# Tuning an antibody against ClpS

ClpS is an adapter protein that delivers substrates to the ATP-dependent Clp protease, and our target comes from an unclassified Candidatus Pelagibacter. The site is a mostly helical surface that mixes hydrophobic and charged side chains.

Target sequence: MNNLLKLPKNIRKKKINAPKKIALYLLNDDFTSMDFVVKILIMYFNKHNHEAEKLMIKVHTYGKALCGIYSLDIGITKRNAVNKYSRDNSYPLKCISKKI

Starting antibody Fv: VH: EVQLQQSGAELVKPGASVKISCKASGYTFTKASMNWVKQSRGKSLEWIGYIFPVFGYTNYNQRFKGKATLTVDKSSSTAYIQLNSLTSEDSAVYYCARSTLDPEFGMDYWGQGTSVTVSS VL: DIVMTQTTSSLSASLGDRVTISCRASQDISKFLNWYQQKPDGTVKLLLYYASKLQSGVPSRFSGSGSGTDYSLTISNLEPEDIATYYCQQEVGYPFTFGGGTKLEIK

Predicted complex (target, then binder):
């Protein structure tokens, strides 16, 4: 009797997680220019100019602002890209993520 | 509750200037924006511009650049619009209107309006 | 400038009726569309923001819908206090612009 009919098969599927979302925030600091924050919000978070201006002021006045909610993989990639771009431009601007 | 109290009606001659006040209460003045809106008799609303009191940061409708100047006094929680070189076309009701810093929200609280009449 | 068009300038209806007021933008405004009510005495109130979100204290008989360029305000079960002019307004592009208004009269 050949064992091919009883192949162990755990086709190991990754567990299908419920779609996890993460929230990305920009944090206030004393050194990043307002124009750079607006640029980040437009370029990386697809905000219109008015949205970006409001969120930039919100970062200053509330200490942080929600910039968007993304799937886990997209959100992590975007967070890392924002932080890298900020450092490449010599700004300490910090993008953080929070699981929802 | 949020309240915006505007200064009283103005009757002025052509070429003069006027300054309208908008005193805010019931919220933190520096954590919102203040808009100004014009309405000529029998016509629609027209956005003049806004100011963020925290920095005095402004954005103007191009049609009102040189006509209108937006300022604030943070210590009295008061916003101002100054209108220069008045003509009969400047006769209108002028509203102040607050917006929160949430991008989705509109102008959620409005002043009672200030009538400006420019008579020749 | 983004042109906001309310093709109906005046509208007459009976108490208890359901009416719909249309607003069209000259380009996609991504639901950054607000609705304001102006009473005959000049008082202005925000009714709806972000196309369909109800402002605090506004009766649930007011609702909004739309996306892209086409938006509408629906008022169900008209009340006497609904006598007003209704304006749409976009906040996606500078300058912010209003529609021409729709004056609602109750028969």
């Amino acid at each position: 009797m050949n064992n091919l009919l009883k192949l162990p098969k755990n086709i190991r599927k990754k567990k299908i997680n419920a779609p996890k979302k993460i929230a990305l925030y920009l944090l206030n600091d004393d050194f990043t220019s307002m124009d750079f924050v607006v640029k980040i919000l437009i370029m990386y978070f697809n905000k219109h100019n008015h949205e970006a201006e409001k969120l930039m002021i919100k970062v200053h006045t509330y200490g942080k602002a929600l910039c968007g909610i993304y799937s886990l993989d997209i959100g992590i990639t975007k967070r890392n890209a924002v932080n890298k771009y900020s450092r490449d431009n010599s700004y300490p601007l910090k993008c953080i993520s929070k699981k929802i | 509750e949020v309240q915006l109290q505007q200064s009283g009606a103005e009757l002025v001659k052509p070429g003069a200037s006027v300054k309208i006040s908008c005193k805010a209460s019931g919220y933190t003045f520096t954590k919102a924006s203040m808009n100004w809106v014009k309405q000529s008799r029998g016509k629609s609303l027209e956005w003049i511009g806004y100011i963020f009191p925290v920095f005095g940061y402004t954005n103007y409708n191009q049609r009102f650049k040189g006509k209108a100047t937006l300022t604030v006094d943070k210590s009295s929680s008061t916003a101002y619009i100054q209108l220069n070189s008045l003509t009969s076309e400047d006769s209108a009701v002028y509203y102040c209107a607050r917006s929160t810093l949430d991008p989705e929200f509109g102008m959620d609280y409005w002043g009672q309006g200030t009538s400006v009449t420019v008579s020749s | 400038d983004i042109v906001m068009t309310q093709t109906t300038s005046s509208l007459s209806a009976s108490l208890g009726d359901r009416v719909t007021i249309s607003c069209r933008a000259s380009q996609d405004i991504s639901k950054f569309l607000n609705w304001y009510q102006q009473k005959p005495d000049g008082t202005v109130k925000l009714l709806l923001y972000y196309a369909s979100k109800l402002q605090s204290g506004v009766p649930s008989r007011f609702s909004g819908s739309g996306s892209g360029t086409d938006y509408s305000l629906t008022i169900s079960n008209l009340e006497p206090e609904d006598i007003a002019t209704y304006y749409c307004q976009q906040e996606v592009g500078y300058p912010f612009t209003f529609g021409g208004g729709t004056k609602l009269e109750i028969k």

Numbering is sequential along each chain, without an antibody scheme. The site spans target His48 to Tyr62, with Met34, Asp35 and Val38 alongside. Every structure and shift in binding here is computed, not measured. Each mutant builds on the best design so far, called the working design.

## Light-chain F32L/F96D

Problem: Light-chain Phe32 rests against target His48 and Glu51, and light-chain Phe96 against target His50. Does F32L/F96D help or hurt?

Solution: It is predicted to hurt. No reliable pose emerges, though lost aromatic surface or a partly buried charge could be responsible.

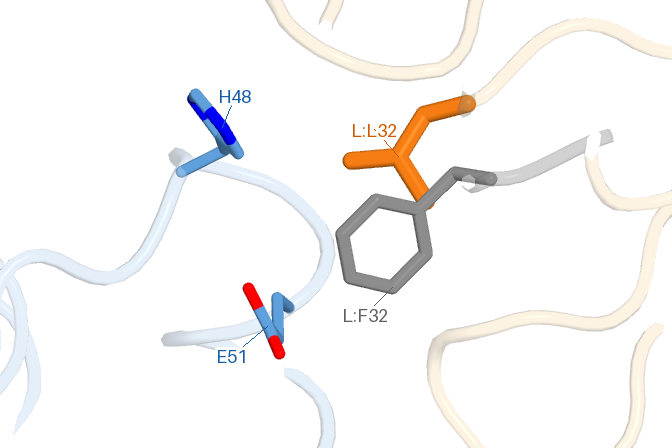
Light-chain F32L near target His48 and Glu51, with the old side chain gray, the new one orange and target residues blue. Only one of the repeated predictions is pictured each time, with dashes for its possible hydrogen bonds; only those that persist from model to model count as bonds in the text.

## Heavy-chain F55Q/light-chain F96S

Problem: Heavy-chain Phe55 touches target Met34, Ile57 and His60, while light-chain Phe96 meets target His50. Does F55Q/F96S strengthen the antibody's hold?

Solution: No, predicted binding weakens. The pose is uncertain, but two polar replacements probably give up hydrophobic packing.

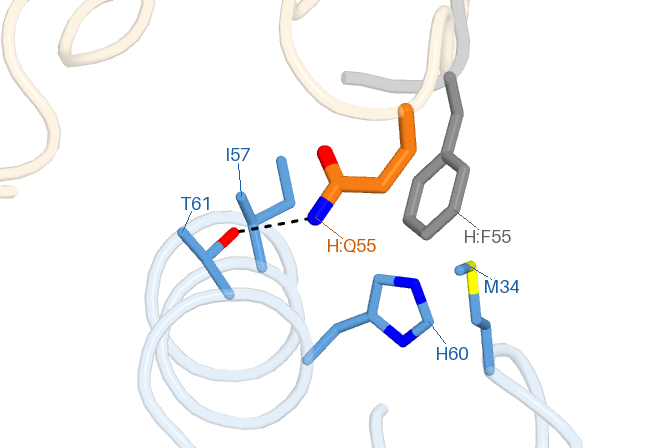
Heavy-chain F55Q with target Met34, Ile57, His60 and Thr61.

## Heavy-chain S99P/L101Q

Problem: Heavy-chain Ser99 grazes target Lys54, and heavy-chain Leu101 lies against target Ile57, Lys58 and Tyr62. What does S99P/L101Q do to binding?

Solution: Predicted binding is greatly reduced, with no dependable structure. Proline may distort CDR-H3, the third heavy-chain binding loop, or glutamine may suit leucine's greasy niche poorly.

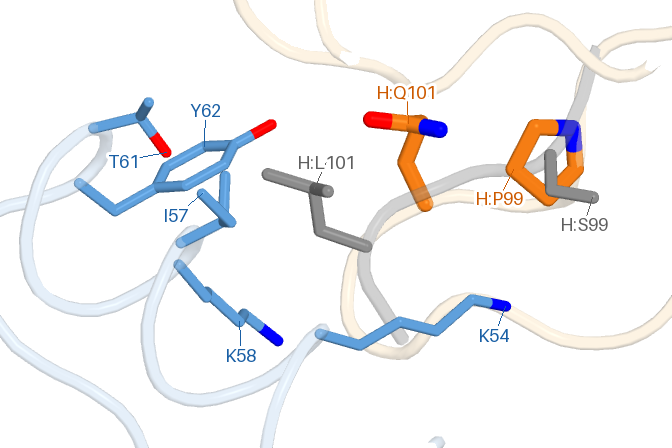
Heavy-chain S99P/L101Q laid onto the working design's pose, with target Lys54, Ile57, Lys58, Thr61 and Tyr62.

## Heavy-chain F55L

Problem: Heavy-chain Phe55 covers target Met34, Ile57 and His60. Should we expect F55L to boost binding?

Solution: No, expect about the same. Leucine keeps target Met34 and His60, while heavy-chain Tyr57 picks up target Met34 and Met56 and some packing elsewhere disappears. Gains and losses seem to cancel, and the working design stays put.

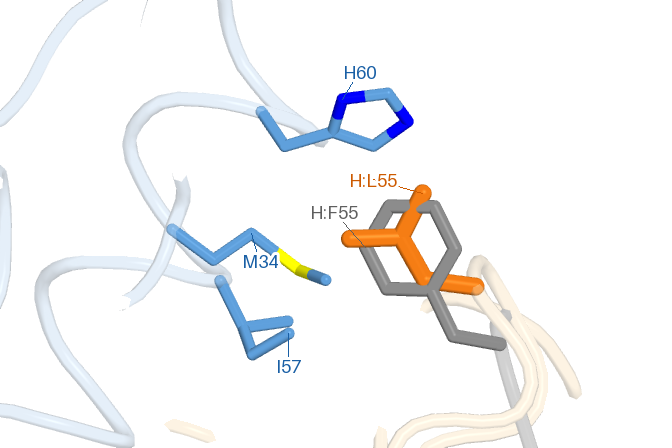
Heavy-chain F55L with target Met34, Ile57 and His60.

## Heavy-chain K31M/Y50K

Problem: Heavy-chain Lys31 leans on target Tyr62. Heavy-chain Tyr50 touches target His50 and hydrogen-bonds to target Glu53. Does K31M/Y50K help or hurt?

Solution: It hurts predicted binding. Lysine could in principle pair with target Glu53, but no trustworthy pose supports that, and either change could be at fault.

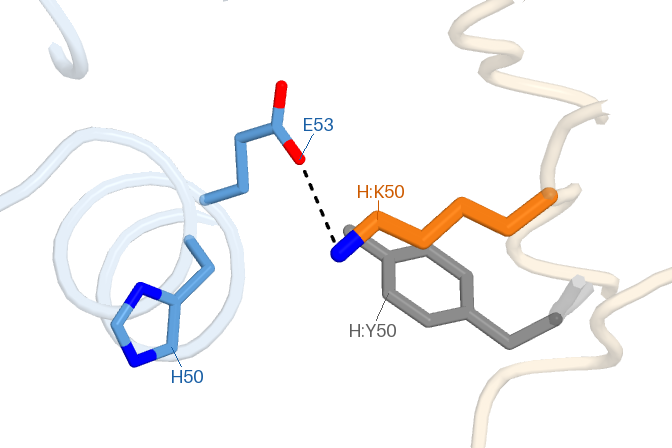
Heavy-chain Y50K with target His50 and Glu53.

## Heavy-chain P103K

Problem: Heavy-chain Pro103 sits against target Glu51 and Leu55. Does P103K tighten the grip?

Solution: No, the modelled grip loosens and the pose is unresolved. A charge may be unwelcome beside target Leu55, even with a glutamate nearby.

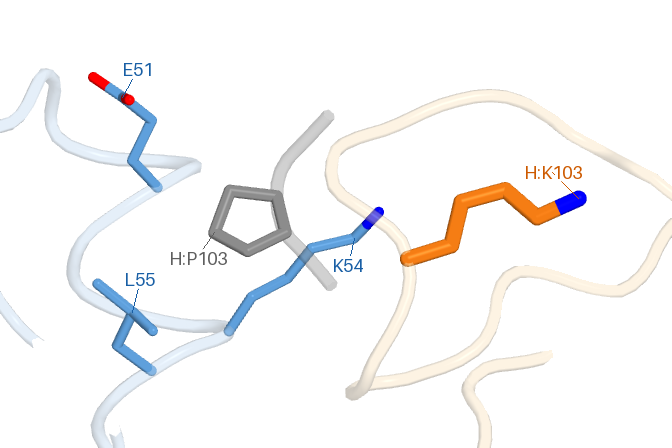
Heavy-chain P103K laid onto the working design's pose, with target Glu51, Lys54 and Leu55.

## Heavy-chain D102G

Problem: Heavy-chain Asp102 hydrogen-bonds to target Lys54 through its backbone. What is the consequence of D102G?

Solution: Computed binding falls sharply, leaving no clear pose. Glycine retains the backbone atoms for that bond, so its flexibility may instead unsettle the loop that positions them.

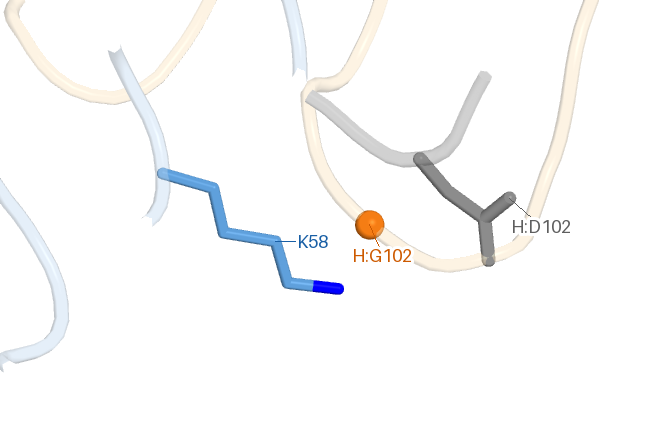
Heavy-chain D102G laid onto the working design's pose, with target Lys58.

## Heavy-chain Y50V

Problem: Heavy-chain Tyr50 contacts target His50 and hydrogen-bonds to target Glu53. Should we expect a boost from Y50V?

Solution: No, expect a decline. The geometry is uncertain, but valine cannot supply the hydrogen bond and is probably too short to replace the ring.

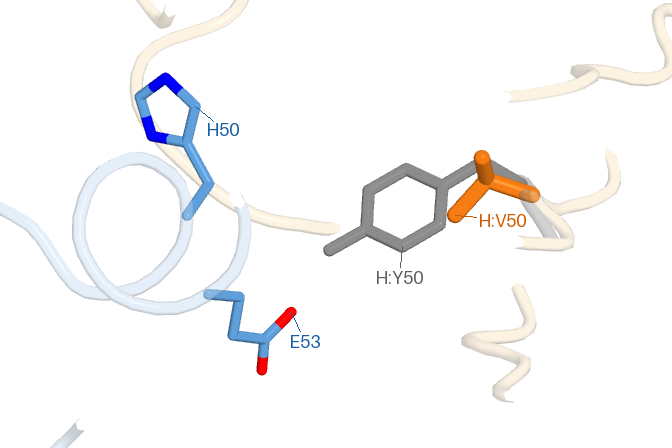
Heavy-chain Y50V with target His50 and Glu53.

## Heavy-chain F55A/light-chain Y94S

Problem: Heavy-chain Phe55 meets target Met34, Ile57 and His60. Light-chain Tyr94 touches and hydrogen-bonds to target His50 and Glu53. Does F55A/Y94S help or hurt?

Solution: It is expected to hurt. No convincing pose appears, and removing both rings plausibly leaves gaps.

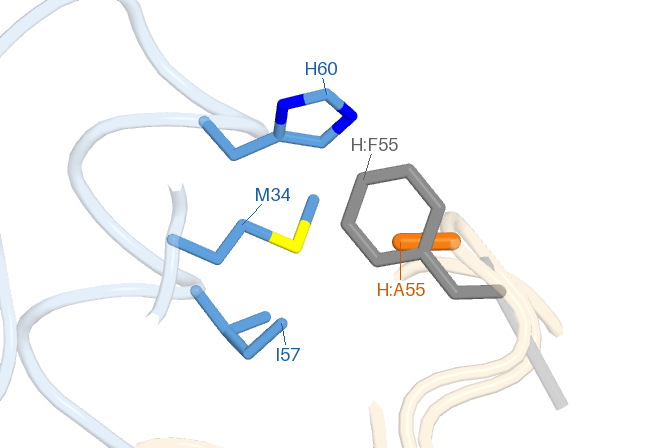
Heavy-chain F55A with target Met34, Ile57 and His60.

## Light-chain F96L

Problem: Light-chain Phe96 presses on target His50. Does F96L strengthen the hold?

Solution: Yes, predicted binding strengthens, and F96L enters the working design. Leucine keeps that contact. Hydrogen bonds appear from heavy-chain Asn59 to target Glu53 and from light-chain Ser30 to target His48, although heavy-chain Phe52 and Val54 lose some packing. A smaller hydrophobic residue may let the chains settle more comfortably.

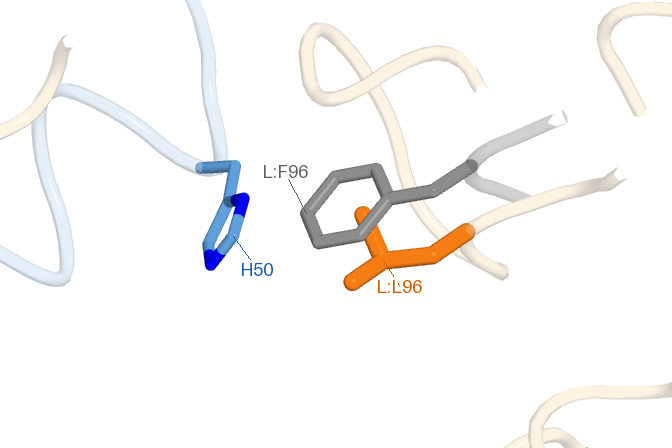
Light-chain F96L with target His50.

## Heavy-chain P103L/light-chain Y94D

Problem: Heavy-chain Pro103 touches target Glu51 and Leu55. Light-chain Tyr94 now lies along target Asn49, His50 and Glu53, hydrogen-bonding to the last. How does P103L/Y94D affect binding?

Solution: Predicted binding is reduced. The leucine only brushes target Glu51, and the aspartate retains only target His50. Placing an acid near target Glu53 is a plausible cause, though neither change is tested alone.

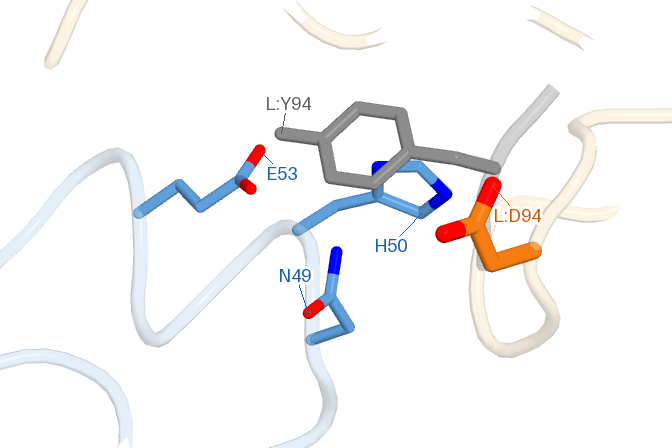
Light-chain Y94D with target Asn49, His50 and Glu53.

## Heavy-chain Y57L

Problem: Heavy-chain Tyr57 spans target Met34, Glu53, Met56 and Ile57, with a hydrogen bond to the glutamate. Should we expect Y57L to boost binding?

Solution: No, expect little difference, so tyrosine stays. Leucine merely skims target Met56 and Ile57, but heavy-chain Phe52 and Val54 gain packing that may compensate.

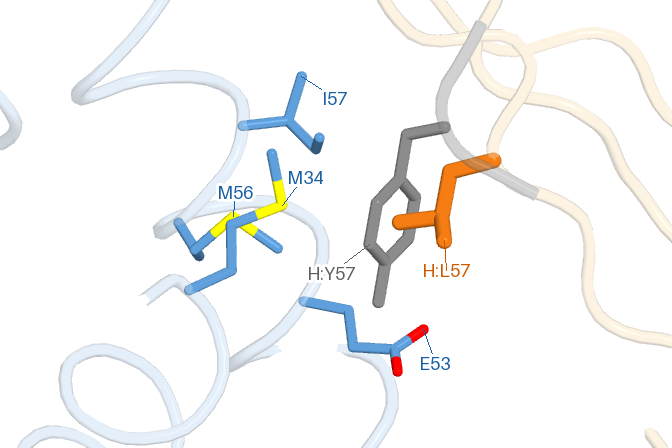
Heavy-chain Y57L with target Met34, Glu53, Met56 and Ile57.

## Heavy-chain L101F

Problem: Heavy-chain Leu101 nestles against target Ile57 and Lys58. Does L101F help or hurt?

Solution: It hurts in the prediction. Phenylalanine keeps both contacts and adds target Thr61 and Tyr62, so the contacts do not explain the decline.

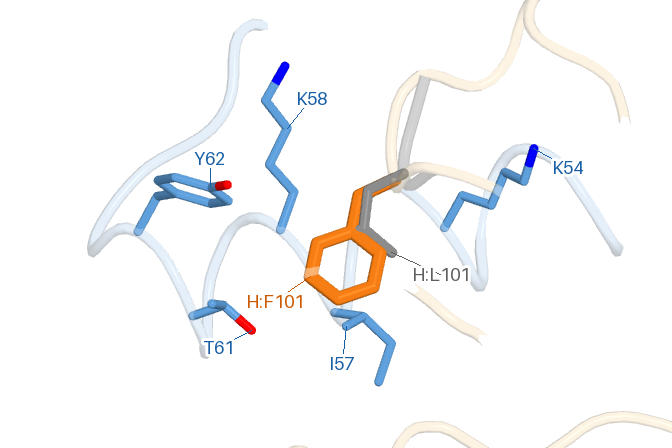
Heavy-chain L101F with target Lys54, Ile57, Lys58, Thr61 and Tyr62.

## Heavy-chain Y57R/F105K

Problem: Heavy-chain Tyr57 covers target Met34, Met56 and Ile57 and hydrogen-bonds to target Glu53. The backbone of heavy-chain Phe105 hydrogen-bonds to target Lys54. Does Y57R/F105K strengthen the hold?

Solution: Yes, predicted binding is far stronger, and both changes join the working design. Arginine lies against target Met34 and Met56 and forms salt bridges with target Asp35 and Glu53, while lysine preserves the backbone bond. The bridges probably outweigh the hydrogen bonds that target Glu53 loses, though this pair alone cannot assign credit.

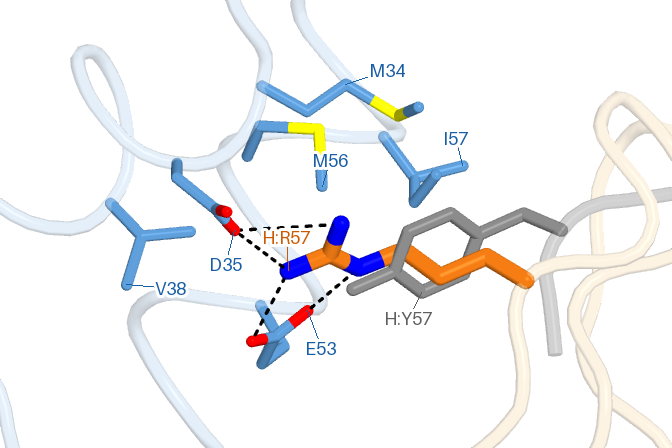
Heavy-chain Y57R with target Met34, Asp35, Val38, Glu53, Met56 and Ile57.

## Heavy-chain R57F

Problem: Heavy-chain Arg57 bridges target Asp35 and Glu53 while touching target Met34 and Met56. What does R57F mean for binding?

Solution: Computed binding is greatly reduced. Phenylalanine contacts target Met34, Glu53, Met56 and Ile57, and neighboring hydrogen bonds to that glutamate return, but the salt bridges vanish. Since heavy-chain Lys105 remains, this points to arginine as the main source of the preceding gain.

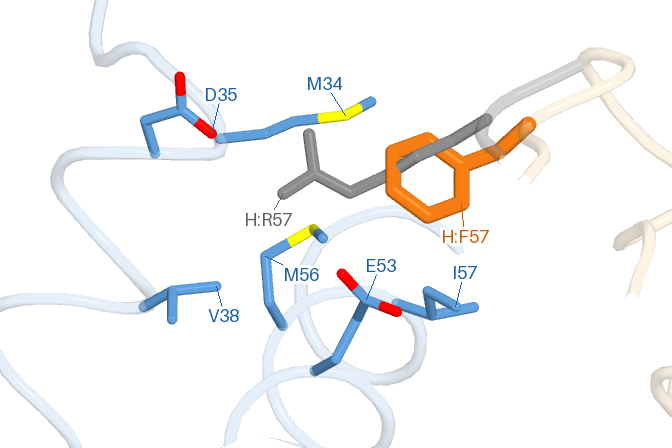
Heavy-chain R57F with target Met34, Asp35, Val38, Glu53, Met56 and Ile57.

## Heavy-chain F55L/P103L

Problem: Heavy-chain Phe55 rests on target Met34, Ile57 and His60, and heavy-chain Pro103 on target Glu51 and Leu55. Should we expect a boost from F55L/P103L?

Solution: Yes, a boost is predicted, and the working design takes both changes. The leucines preserve those contacts, and heavy-chain Leu103 also reaches target Lys54. That extra packing may help, given that F55L alone was neutral earlier. However, the background has changed and P103L previously belonged to a losing pair, so neither earns sole credit.

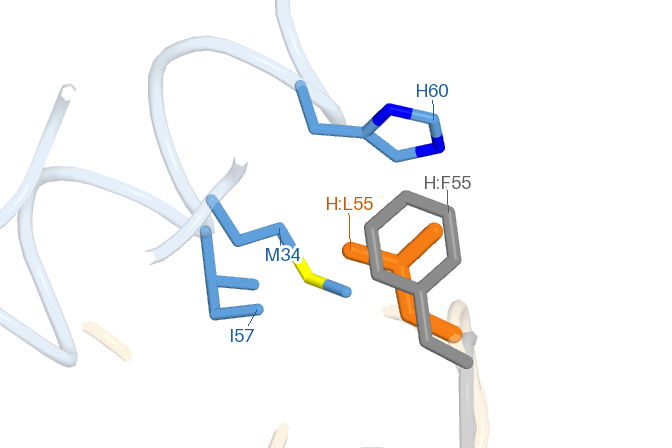
Heavy-chain F55L with target Met34, Ile57 and His60.

## Heavy-chain F52I/N59D

Problem: Heavy-chain Phe52 leans on target Lys54 and Ile57, while heavy-chain Asn59 hardly reaches target Glu53. Does F52I/N59D help or hurt?

Solution: It is predicted to hurt badly. Isoleucine keeps only target Ile57, and aspartate finds no steady partner on the target. Lost packing, repulsion from target Glu53, or both could be responsible.

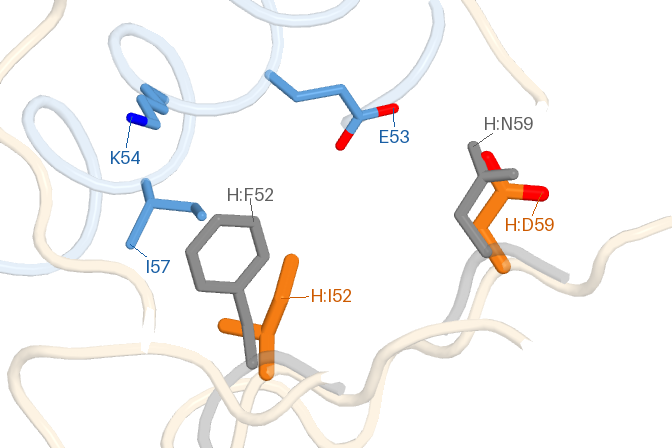
Heavy-chain F52I/N59D with target Glu53, Lys54 and Ile57.

## Heavy-chain L101Y

Problem: Heavy-chain Leu101 contacts target Ile57 and Lys58. Does L101Y tighten the grip?

Solution: No, predicted binding becomes far weaker. Tyrosine holds only target Ile57, and heavy-chain Phe52 loses target Lys54. Together with L101F, this suggests that an aromatic ring fits poorly here.

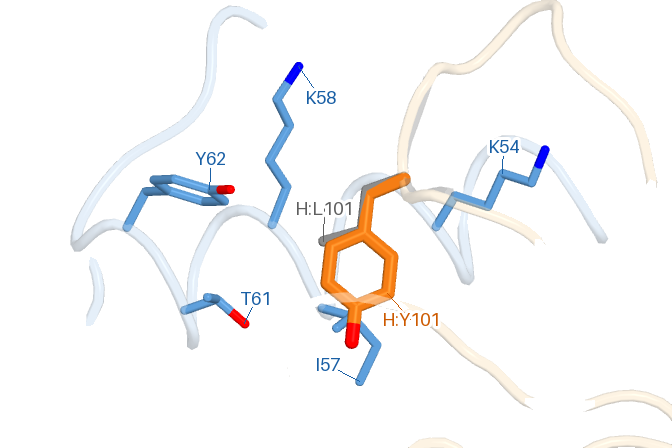
Heavy-chain L101Y with target Lys54, Ile57, Lys58, Thr61 and Tyr62.

## What ClpS wants from a binder

The best design combines heavy-chain F55L/Y57R/P103L/F105K with light-chain F96L. It is predicted to bind far better than the start, with a confidently modelled interface.

Final sequence: VH: EVQLQQSGAELVKPGASVKISCKASGYTFTKASMNWVKQSRGKSLEWIGYIFPVLGRTNYNQRFKGKATLTVDKSSSTAYIQLNSLTSEDSAVYYCARSTLDLEKGMDYWGQGTSVTVSS VL: DIVMTQTTSSLSASLGDRVTISCRASQDISKFLNWYQQKPDGTVKLLLYYASKLQSGVPSRFSGSGSGTDYSLTISNLEPEDIATYYCQQEVGYPLTFGGGTKLEIK

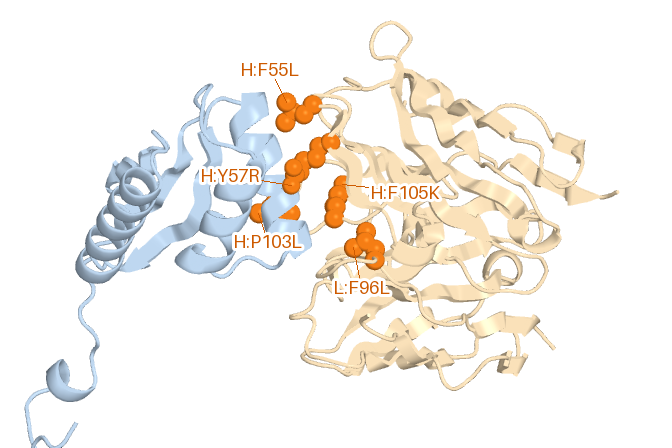
The final complex, with the target pale blue, the binder pale orange and side chains that differ from the start as orange spheres.

The predictions most clearly favor arginine at heavy-chain position 57, where it can lie along target Met34 and Met56 and pair with target Asp35 and Glu53. They also favor leucine at heavy-chain 101, against target Ile57 and Lys58, and at light-chain 96, against target His50. Leucines at heavy-chain 55 and 103 are favored as a pair.

The models support keeping heavy-chain Tyr50 against target His50, and heavy-chain Asp102 in the loop whose backbone holds target Lys54. Heavy-chain Phe52 and light-chain Phe32 and Tyr94 also look worth keeping, though that evidence comes only from paired changes.

The predictions disfavor aromatic rings at heavy-chain 101, glycine at heavy-chain 102 and lysine at heavy-chain 103. Less certainly, they argue against new acids near target His50 and Glu53, and against trading hydrophobic contacts for small or polar side chains.